# Reshaping an antibody against a DUF4440 protein

The starting design is an antibody Fv, modelled against strands and loops of a DUF4440 domain-containing protein from the Chryseobacterium group.

Target sequence: MGSIKLLDAYLQDNDEKIVDILQPDVSFGHSNGWIQSFEDFKKDFSSKKVTYREIQQTELSEIKKYKNTVSIRRKIKVSGTYKNQDFEMKLALLEIWIRKNAVWKLWSRQSVEIKP

Starting design: VH: QITLKESGPTLVKPTQTLTLTCTFSGFSLSTPSLGASWIRQPPGKALEWLASIYALNTTRNNPSLKSRLTVTKDTSKNQVVLTMTNMDPVDTATYYCARLYVLSPFSSIMDIWGQGTLVTVSS VL: DIQMTQSPSSLSTSVGDRVTITCRASQDIDDDLAWYQQKPGKAPKLLIYAATTLQSGVASRFSGSGSGTDFTFTISSLQPEDVATYFCQQSILNKFTFGQGTKLEIK

Folding the sequences together gives this model.
């Protein structure tokens, strides 16, 4: 729960600490079918090709826990820039978090764009 | 060998709905990171992007035409279909489909194009 | 709404000459620019994407440069088979806008 807020905060602040809450084998699936690896994410994040101005959670519809695994379904409204162009979108998210050595880290995220 | 082929009517009357089909060969539309776009070129004019559809069926329409355009995909037939309503003589153009290759959440390229089909809109 | 303006609209030059075509975007598009070749009655062919990346199977005499708003397409030594119309395309945020094209001919 706190890790979700931390993830969104690190994205908004472009904070390099975000890597501390990601698994080395994390993947991000996007609406257009692109599967972004941990290395792809780090490159894009550090280069600021994408920046996030505001991330607002609009719905938290499901939390499931099994042993050291948590599955979360939530919706967010996000705005920011991609290569200096403004964007705004709504996303439905499925996130899988795993705990290892008492630390929760994001293992997988799938996003799907919701039409307004 | 990868090929794309547009098919559909070559003559449409004003106010009618145009339906064009793009059939893909040499790869599957179910492949992640691949999608399709429709583009048109009026005689002697620049190319104009119409609409795109991606692997997870997310679509993008040209805002100037968005209410007129519907794009759908049938992966079992390896086909993408464009529907464009309320045709007008200014819509006379060569219509192309193209394969999208996705590079990032916000970037893709049109790496392979079909030969195009001329659609004439007249009475 | 991003407009792409190409220059020149047509160009006539000799085999072996260096050809330069420019493309200007109305807004900063970073490197989200592609160059295409289209021969009469044929489908467009992708030559360059991401402003500078040569598409697989494309001859090394073709190159691109630039970022932001100003882009250049170059043919280092014109060959007879390069007679075509060339056009740029921006693709930022999955929206596509094309330049009007440059018709290239051999003297």
């Amino acid at each position: 729960m706190g890790s979700i807020k931390l993830l969104d905060a690190y994205l908004q602040d472009n904070d390099e600490k975000i890597v501390d809450i990601l698994q080395p084998d994390v993947s991000f699936g996007h609406s257009n079918g692109w599967i972004q690896s941990f290395e792809d994410f780090k490159k894009d994040f550090s280069s600021k090709k994408v920046t996030y101005r505001e991330i607002q959670q609009t719905e938290l519809s499901e939390i499931k826990k099994y042993k050291n695994t948590v599955s979360i379904r939530r919706k967010i409204k996000v705005s920011g820039t991609y290569k200096n162009q403004d964007f705004e979108m709504k996303l439905a998210l499925l996130e899988i978090w795993i705990r290892k050595n008492a630390v929760w880290k994001l293992w997988s995220r799938q996003s799907v764009e919701i039409k307004p | 060998q990868i090929t794309l082929k547009e098919s559909g009517p070559t003559l449409v009357k004003p106010t009618q709905t145009l339906t064009l089909t793009c059939t893909f060969s040499g790869f599957s539309l179910s492949t992640p990171s691949l999608g399709a776009s429709w583009i048109r070129q009026p005689p002697g004019k620049a190319l104009e992007w119409l609409a795109s559809i991606y692997a997870l069926n997310t679509t993008r329409n040209n805002p100037s035409l968005k209410s007129r355009l519907t794009v759908t995909k049938d992966t079992s037939k390896n086909q993408v279909v464009l529907t464009m309503t309320n045709m007008d003589p200014v819509d006379t153009a060569t219509y192309y489909c193209a394969r999208l290759y996705v590079l990032s959440p916000f970037s893709s390229i049109m790496d392979i194009w079909g030969q195009g089909t001329l659609v004439t809109v007249s009475s | 709404d991003i407009q792409m303006t190409q220059s020149p609209s047509s160009l006539s030059t000799s085999v072996g000459d260096r050809v330069t075509i420019t493309c200007r975007a109305s807004q900063d598009i970073d490197d989200d620019l592609a160059w295409y070749q289209q021969k009469p009655g044929k489908a467009p062919k992708l030559l360059i994407y991401a402003a500078t990346t040569l598409q697989s199977g494309v001859a090394s005499r073709f190159s691109g440069s630039g970022s932001g708003t100003d882009f250049t397409f170059t043919i280092s030594s014109l060959q007879p088979e390069d007679v075509a119309t060339y056009f740029c395309q921006q693709s930022i945020l999955n929206k596509f806008t094309f330049g009007q094209g440059t018709k290239l001919e051999i003297k």

The antibody's heavy chain (HC) covers target Ser31 to Trp34 and rests HC Phe106 against target Val50, Tyr82, Phe87 and Met89. Its light chain (LC) meets target Tyr82 to Gln85, with LC Asp30, Asp31 and Asp32 forming salt bridges to target Lys83. Numbering is sequential along each chain.

Every structure and outcome here is computed, so the effects are plausible predictions that no experiment has checked.

## What does LC Q27V + D30L do?

Predicted affinity decreases, and the starting design remains the current lead. In CDR-L1, LC Gln27 hydrogen-bonds to target Gln85, which valine only grazes. Leucine at LC 30 still lies against target Lys83 but cannot form aspartate's salt bridge. This polar patch seems to prefer polar partners, though either mutation could be responsible.

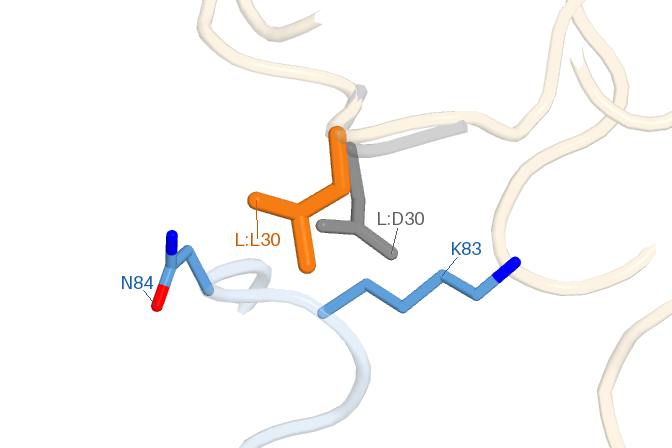
LC D30L, with the old side chain in gray, the new one in orange, and target Lys83 and Asn84 in blue. These views use one predicted model apiece and draw its polar contacts as dashes; a bond that most other predictions lack is treated as absent in the text.

## How does HC L56F fare?

It comes out ahead in the prediction and becomes the current lead. HC Leu56, in CDR-H2, sits against target Ser31 and Gly33. Phenylalanine keeps Ser31 and trades Gly33 for target Gln110 and Val112, suggesting that the larger ring usefully covers that strand. Elsewhere, the HC Leu103 backbone gains a hydrogen bond to target Trp34, while LC Asp28 loses its bond to target Asn84.

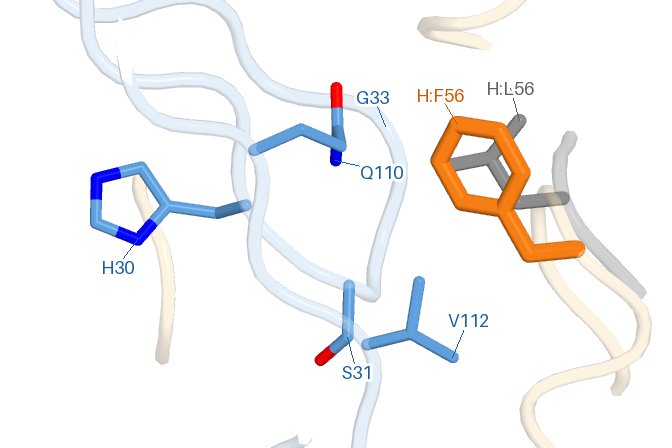
HC L56F with target His30, Ser31, Gly33, Gln110 and Val112.

## What happens with HC Y54N?

Predicted affinity decreases sharply, so tyrosine stays. HC Tyr54, in CDR-H2, rests on target Asn32, whereas the asparagine variant cannot be placed reliably. Losing the broad ring may remove support, but there are no dependable new contacts to confirm that.

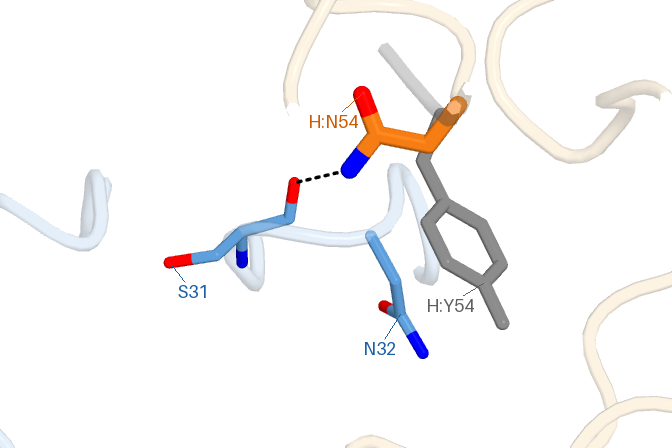
HC Y54N with target Ser31 and Asn32.

## What is the effect of LC N94E?

Predicted affinity increases, and this CDR-L3 mutation joins the current lead. LC Asn94 hardly reaches target Asn32, while glutamate hydrogen-bonds to it. The longer side chain probably brings a good acceptor within range.

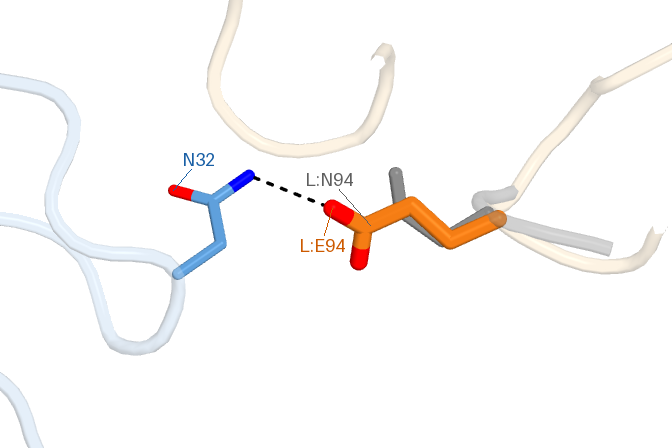
LC N94E with target Asn32.

## How does HC A55H compare?

This variant comes out behind in the prediction and is dropped. Both alanine and histidine only brush target Asn32 and Gly33, but their CDR-H2 neighbors lose contacts: HC Phe56 leaves target Val112, and HC Thr58 no longer hydrogen-bonds to the target Ser31 backbone. The added bulk may displace the loop.

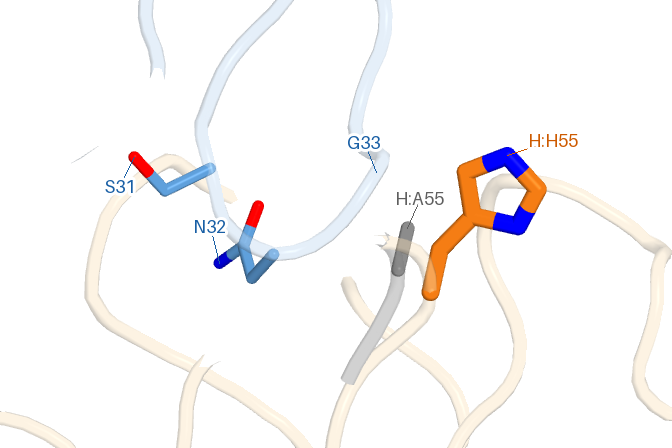
HC A55H with target Ser31, Asn32 and Gly33.

## What does LC D31N do?

Predicted affinity holds about steady, and the current lead stands. In CDR-L1, the salt bridge from LC Asp31 to target Lys83 becomes a hydrogen bond. With aspartates on either side, a neutral polar partner appears sufficient.

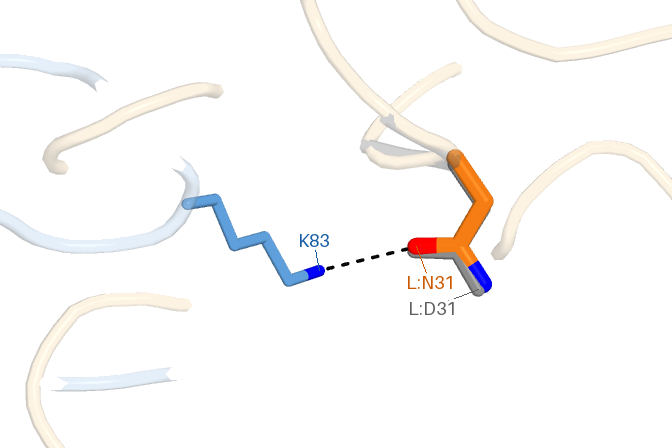
LC D31N with target Lys83.

## What follows from HC P105Q + LC L33F?

The pair comes out ahead in the prediction, and both mutations are carried forward. In CDR-H3, glutamine preserves proline's packing against target His30 and Trp34 and its backbone hydrogen bond to target Asn32, then adds a hydrogen bond to target Tyr52. Nearby, HC Ser104 settles against Trp34 and HC Ser107 bonds to target Tyr82, although HC Leu103 loses its bond to Trp34.

Neither side chain at LC 33, in CDR-L1, makes lasting contact with the target. Glutamine is therefore the likelier contributor, but this variant cannot separate the two.

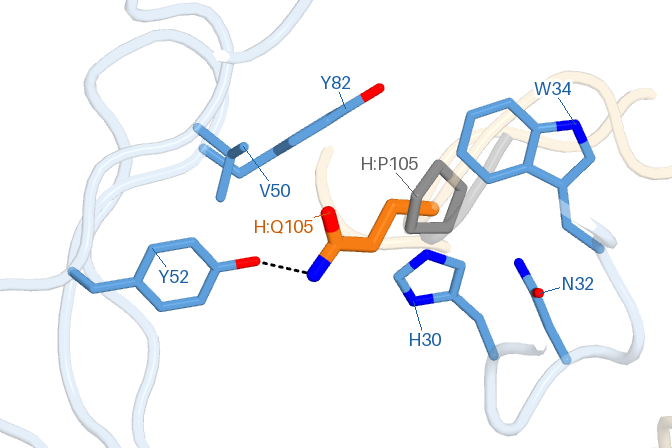
HC P105Q with target His30, Asn32, Trp34 and Tyr52.

## How does HC Q105P + LC E94R fare?

It falls far behind in the prediction, and neither mutation is kept. Restoring proline removes the hydrogen bond to target Tyr52, and the recently gained HC Ser104 and Ser107 contacts disappear. Arginine at LC 94 gives up glutamate's hold on target Asn32 for a hydrogen bond to target Ser31 and a salt bridge with target Glu113. These apparently fail to offset the combined losses.

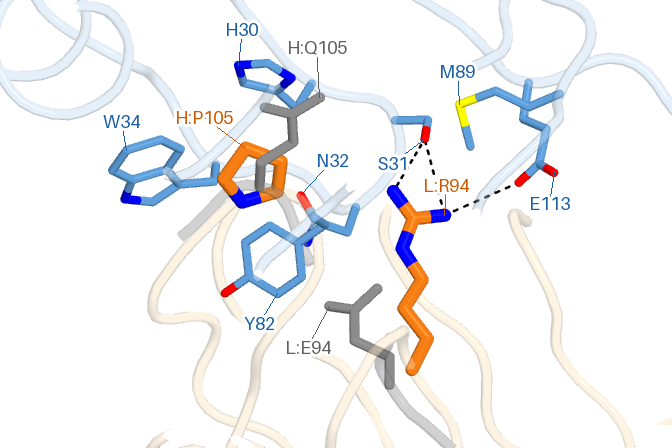
HC Q105P + LC E94R with target His30, Ser31, Asn32, Trp34 and Glu113.

## What happens with HC T59Y?

The prediction is essentially level, so threonine stays. Either residue at this CDR-H2 position hydrogen-bonds to target Lys115 through its backbone. Tyrosine also leans against that lysine, but the extra packing seems to add little.

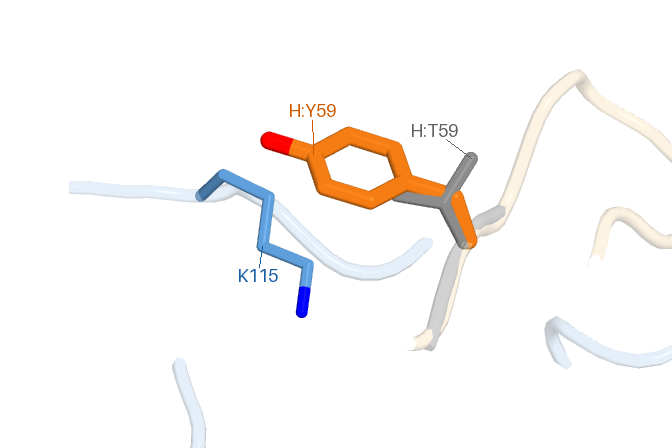
HC T59Y with target Lys115.

## What is the effect of HC R60Y + LC D32Y?

A large decrease in predicted affinity rules this pair out. In CDR-H2, the salt bridge from HC Arg60 to target Glu113 becomes a hydrogen bond. In CDR-L1, tyrosine lies against target Tyr82 and Lys83 but forfeits the salt bridge from LC Asp32 to that lysine. Hydrogen bonds from CDR-H3 to target Tyr52 and Tyr82 also vanish. Lost charge pairing is a plausible cause, with each mutation's share unknown.

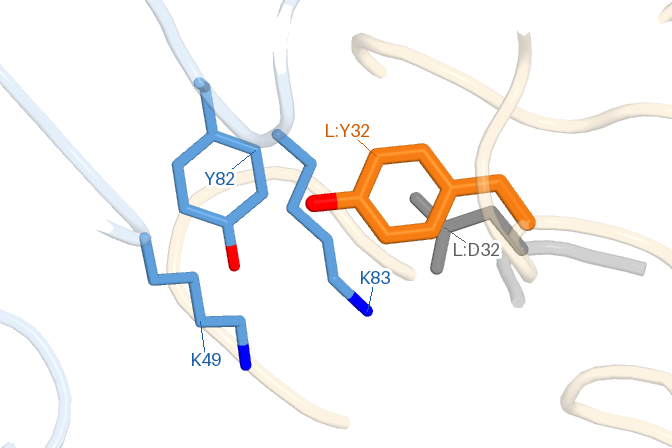
LC D32Y with target Lys49, Tyr82 and Lys83.

## How does HC Y54D compare?

Predicted affinity decreases, leaving the current lead in place. Like tyrosine, aspartate rests on target Asn32, but the surroundings shift. HC Thr58 leaves target Ser31 for Glu113, HC Ser104 loses its bond to target Tyr82, and new contacts form at target Gly33. Together with the asparagine result, this suggests that small polar side chains substitute poorly for the ring.

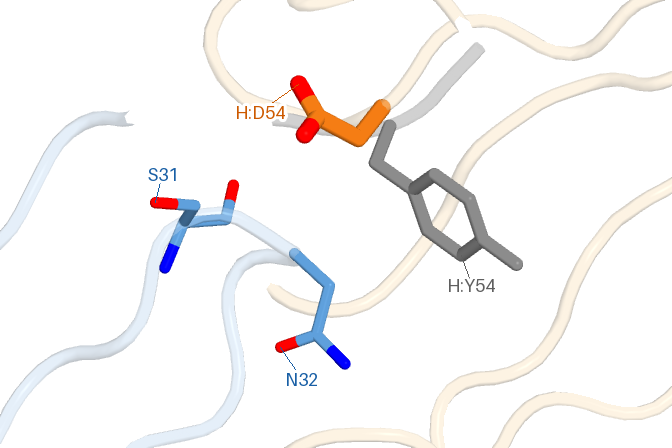
HC Y54D with target Ser31 and Asn32.

## What does HC F106I + LC I92V do?

The variant comes out far behind in the prediction and is discarded. HC Phe106, in CDR-H3, spans target Tyr82, Phe87 and Met89, while isoleucine reaches only Tyr82. In CDR-L3, shortening LC Ile92 keeps target Gln85 but releases Tyr82 and Lys83. Hydrogen bonds to target Tyr82 and Lys115 go too, although LC Asp30 gains a salt bridge with target Lys49. Together, the smaller side chains probably leave this surface poorly covered.

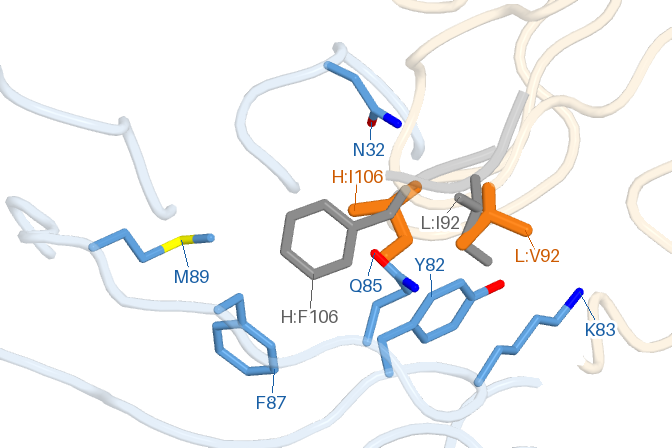
HC F106I + LC I92V with target Tyr82, Lys83, Gln85, Phe87 and Met89.

## How does LC D31N fare on the current lead?

Predicted affinity is again about unchanged, and aspartate stays. A hydrogen bond once more replaces the salt bridge to target Lys83. This time target Tyr82 also exchanges its bonds with HC Ser104 and Ser107 for one with LC Asp32, part of a rearrangement with no evident net cost.

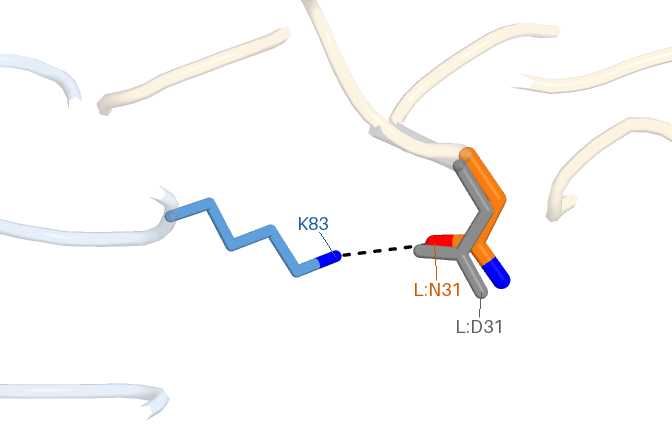
LC D31N with target Lys83.

## What follows from HC S33T?

The variant roughly ties the current lead in the prediction and is not adopted. In CDR-H1, serine now only skims target Asn32 and Gly33, and threonine skims Gly33 and Trp34. Such light contact may explain the tolerance, although HC Ser104 and Ser107 lose their bonds to target Tyr82.

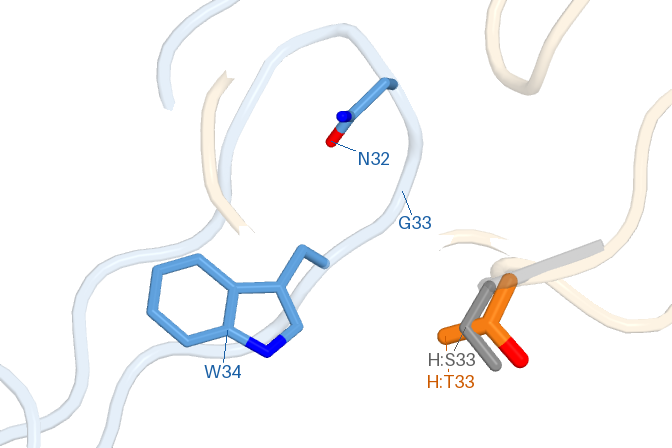
HC S33T with target Asn32, Gly33 and Trp34.

## What happens with HC V102H?

Predicted affinity decreases, so CDR-H3 keeps its valine. Histidine retains valine's packing against target Asn32 and Trp34 and adds a hydrogen bond to the Asn32 backbone. However, HC Ser107 loses its bond to target Tyr82, and LC Ile92 leaves target Lys83. Accommodating the ring may cost more than its new bond provides.

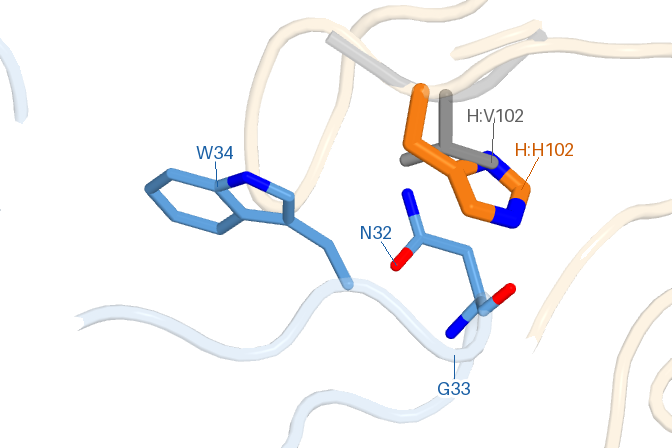
HC V102H with target Asn32, Gly33 and Trp34.

## The final design

The best design overall carries HC L56F + P105Q and LC L33F + N94E. It comes out far ahead of the start in the prediction, with a confidently modelled interface.

Final sequence: VH: QITLKESGPTLVKPTQTLTLTCTFSGFSLSTPSLGASWIRQPPGKALEWLASIYAFNTTRNNPSLKSRLTVTKDTSKNQVVLTMTNMDPVDTATYYCARLYVLSQFSSIMDIWGQGTLVTVSS VL: DIQMTQSPSSLSTSVGDRVTITCRASQDIDDDFAWYQQKPGKAPKLLIYAATTLQSGVASRFSGSGSGTDFTFTISSLQPEDVATYFCQQSILEKFTFGQGTKLEIK

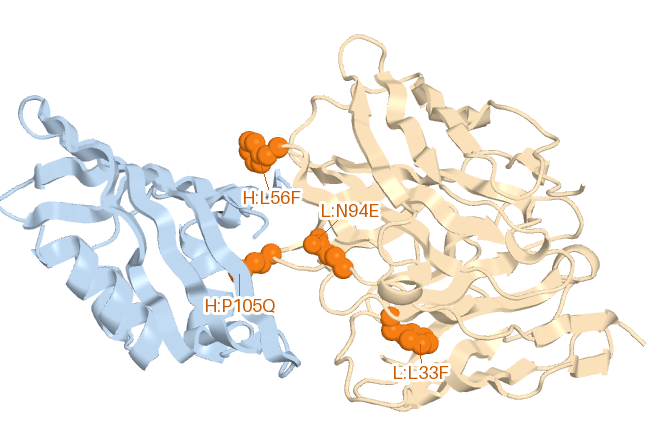
The final complex, with the target in pale blue, the antibody in pale orange and the mutated side chains as orange spheres.

## What this target wants from a binder

Around target Ser31 to Trp34, the predictions favor tyrosine at HC 54, phenylalanine at HC 56 reaching toward target Val112, and glutamate at LC 94 bonding to target Asn32. They prefer compact residues at HC 55 and 102.

Paired mutations give less certain support to glutamine at HC 105 for target Tyr52, and to large hydrophobic side chains at HC 106 and LC 92 around target Tyr82. They likewise favor a positive HC 60 opposite target Glu113, acidic LC 30 and 32 beside target Lys83, and a polar LC 27. HC 33, HC 59 and LC 31 tolerate the substitutions tried.

The predictions argue against shrinking the aromatic contacts, crowding the compact positions, or trading salt bridges for uncharged bulk. A new contact looks most promising when the contacts around it largely survive.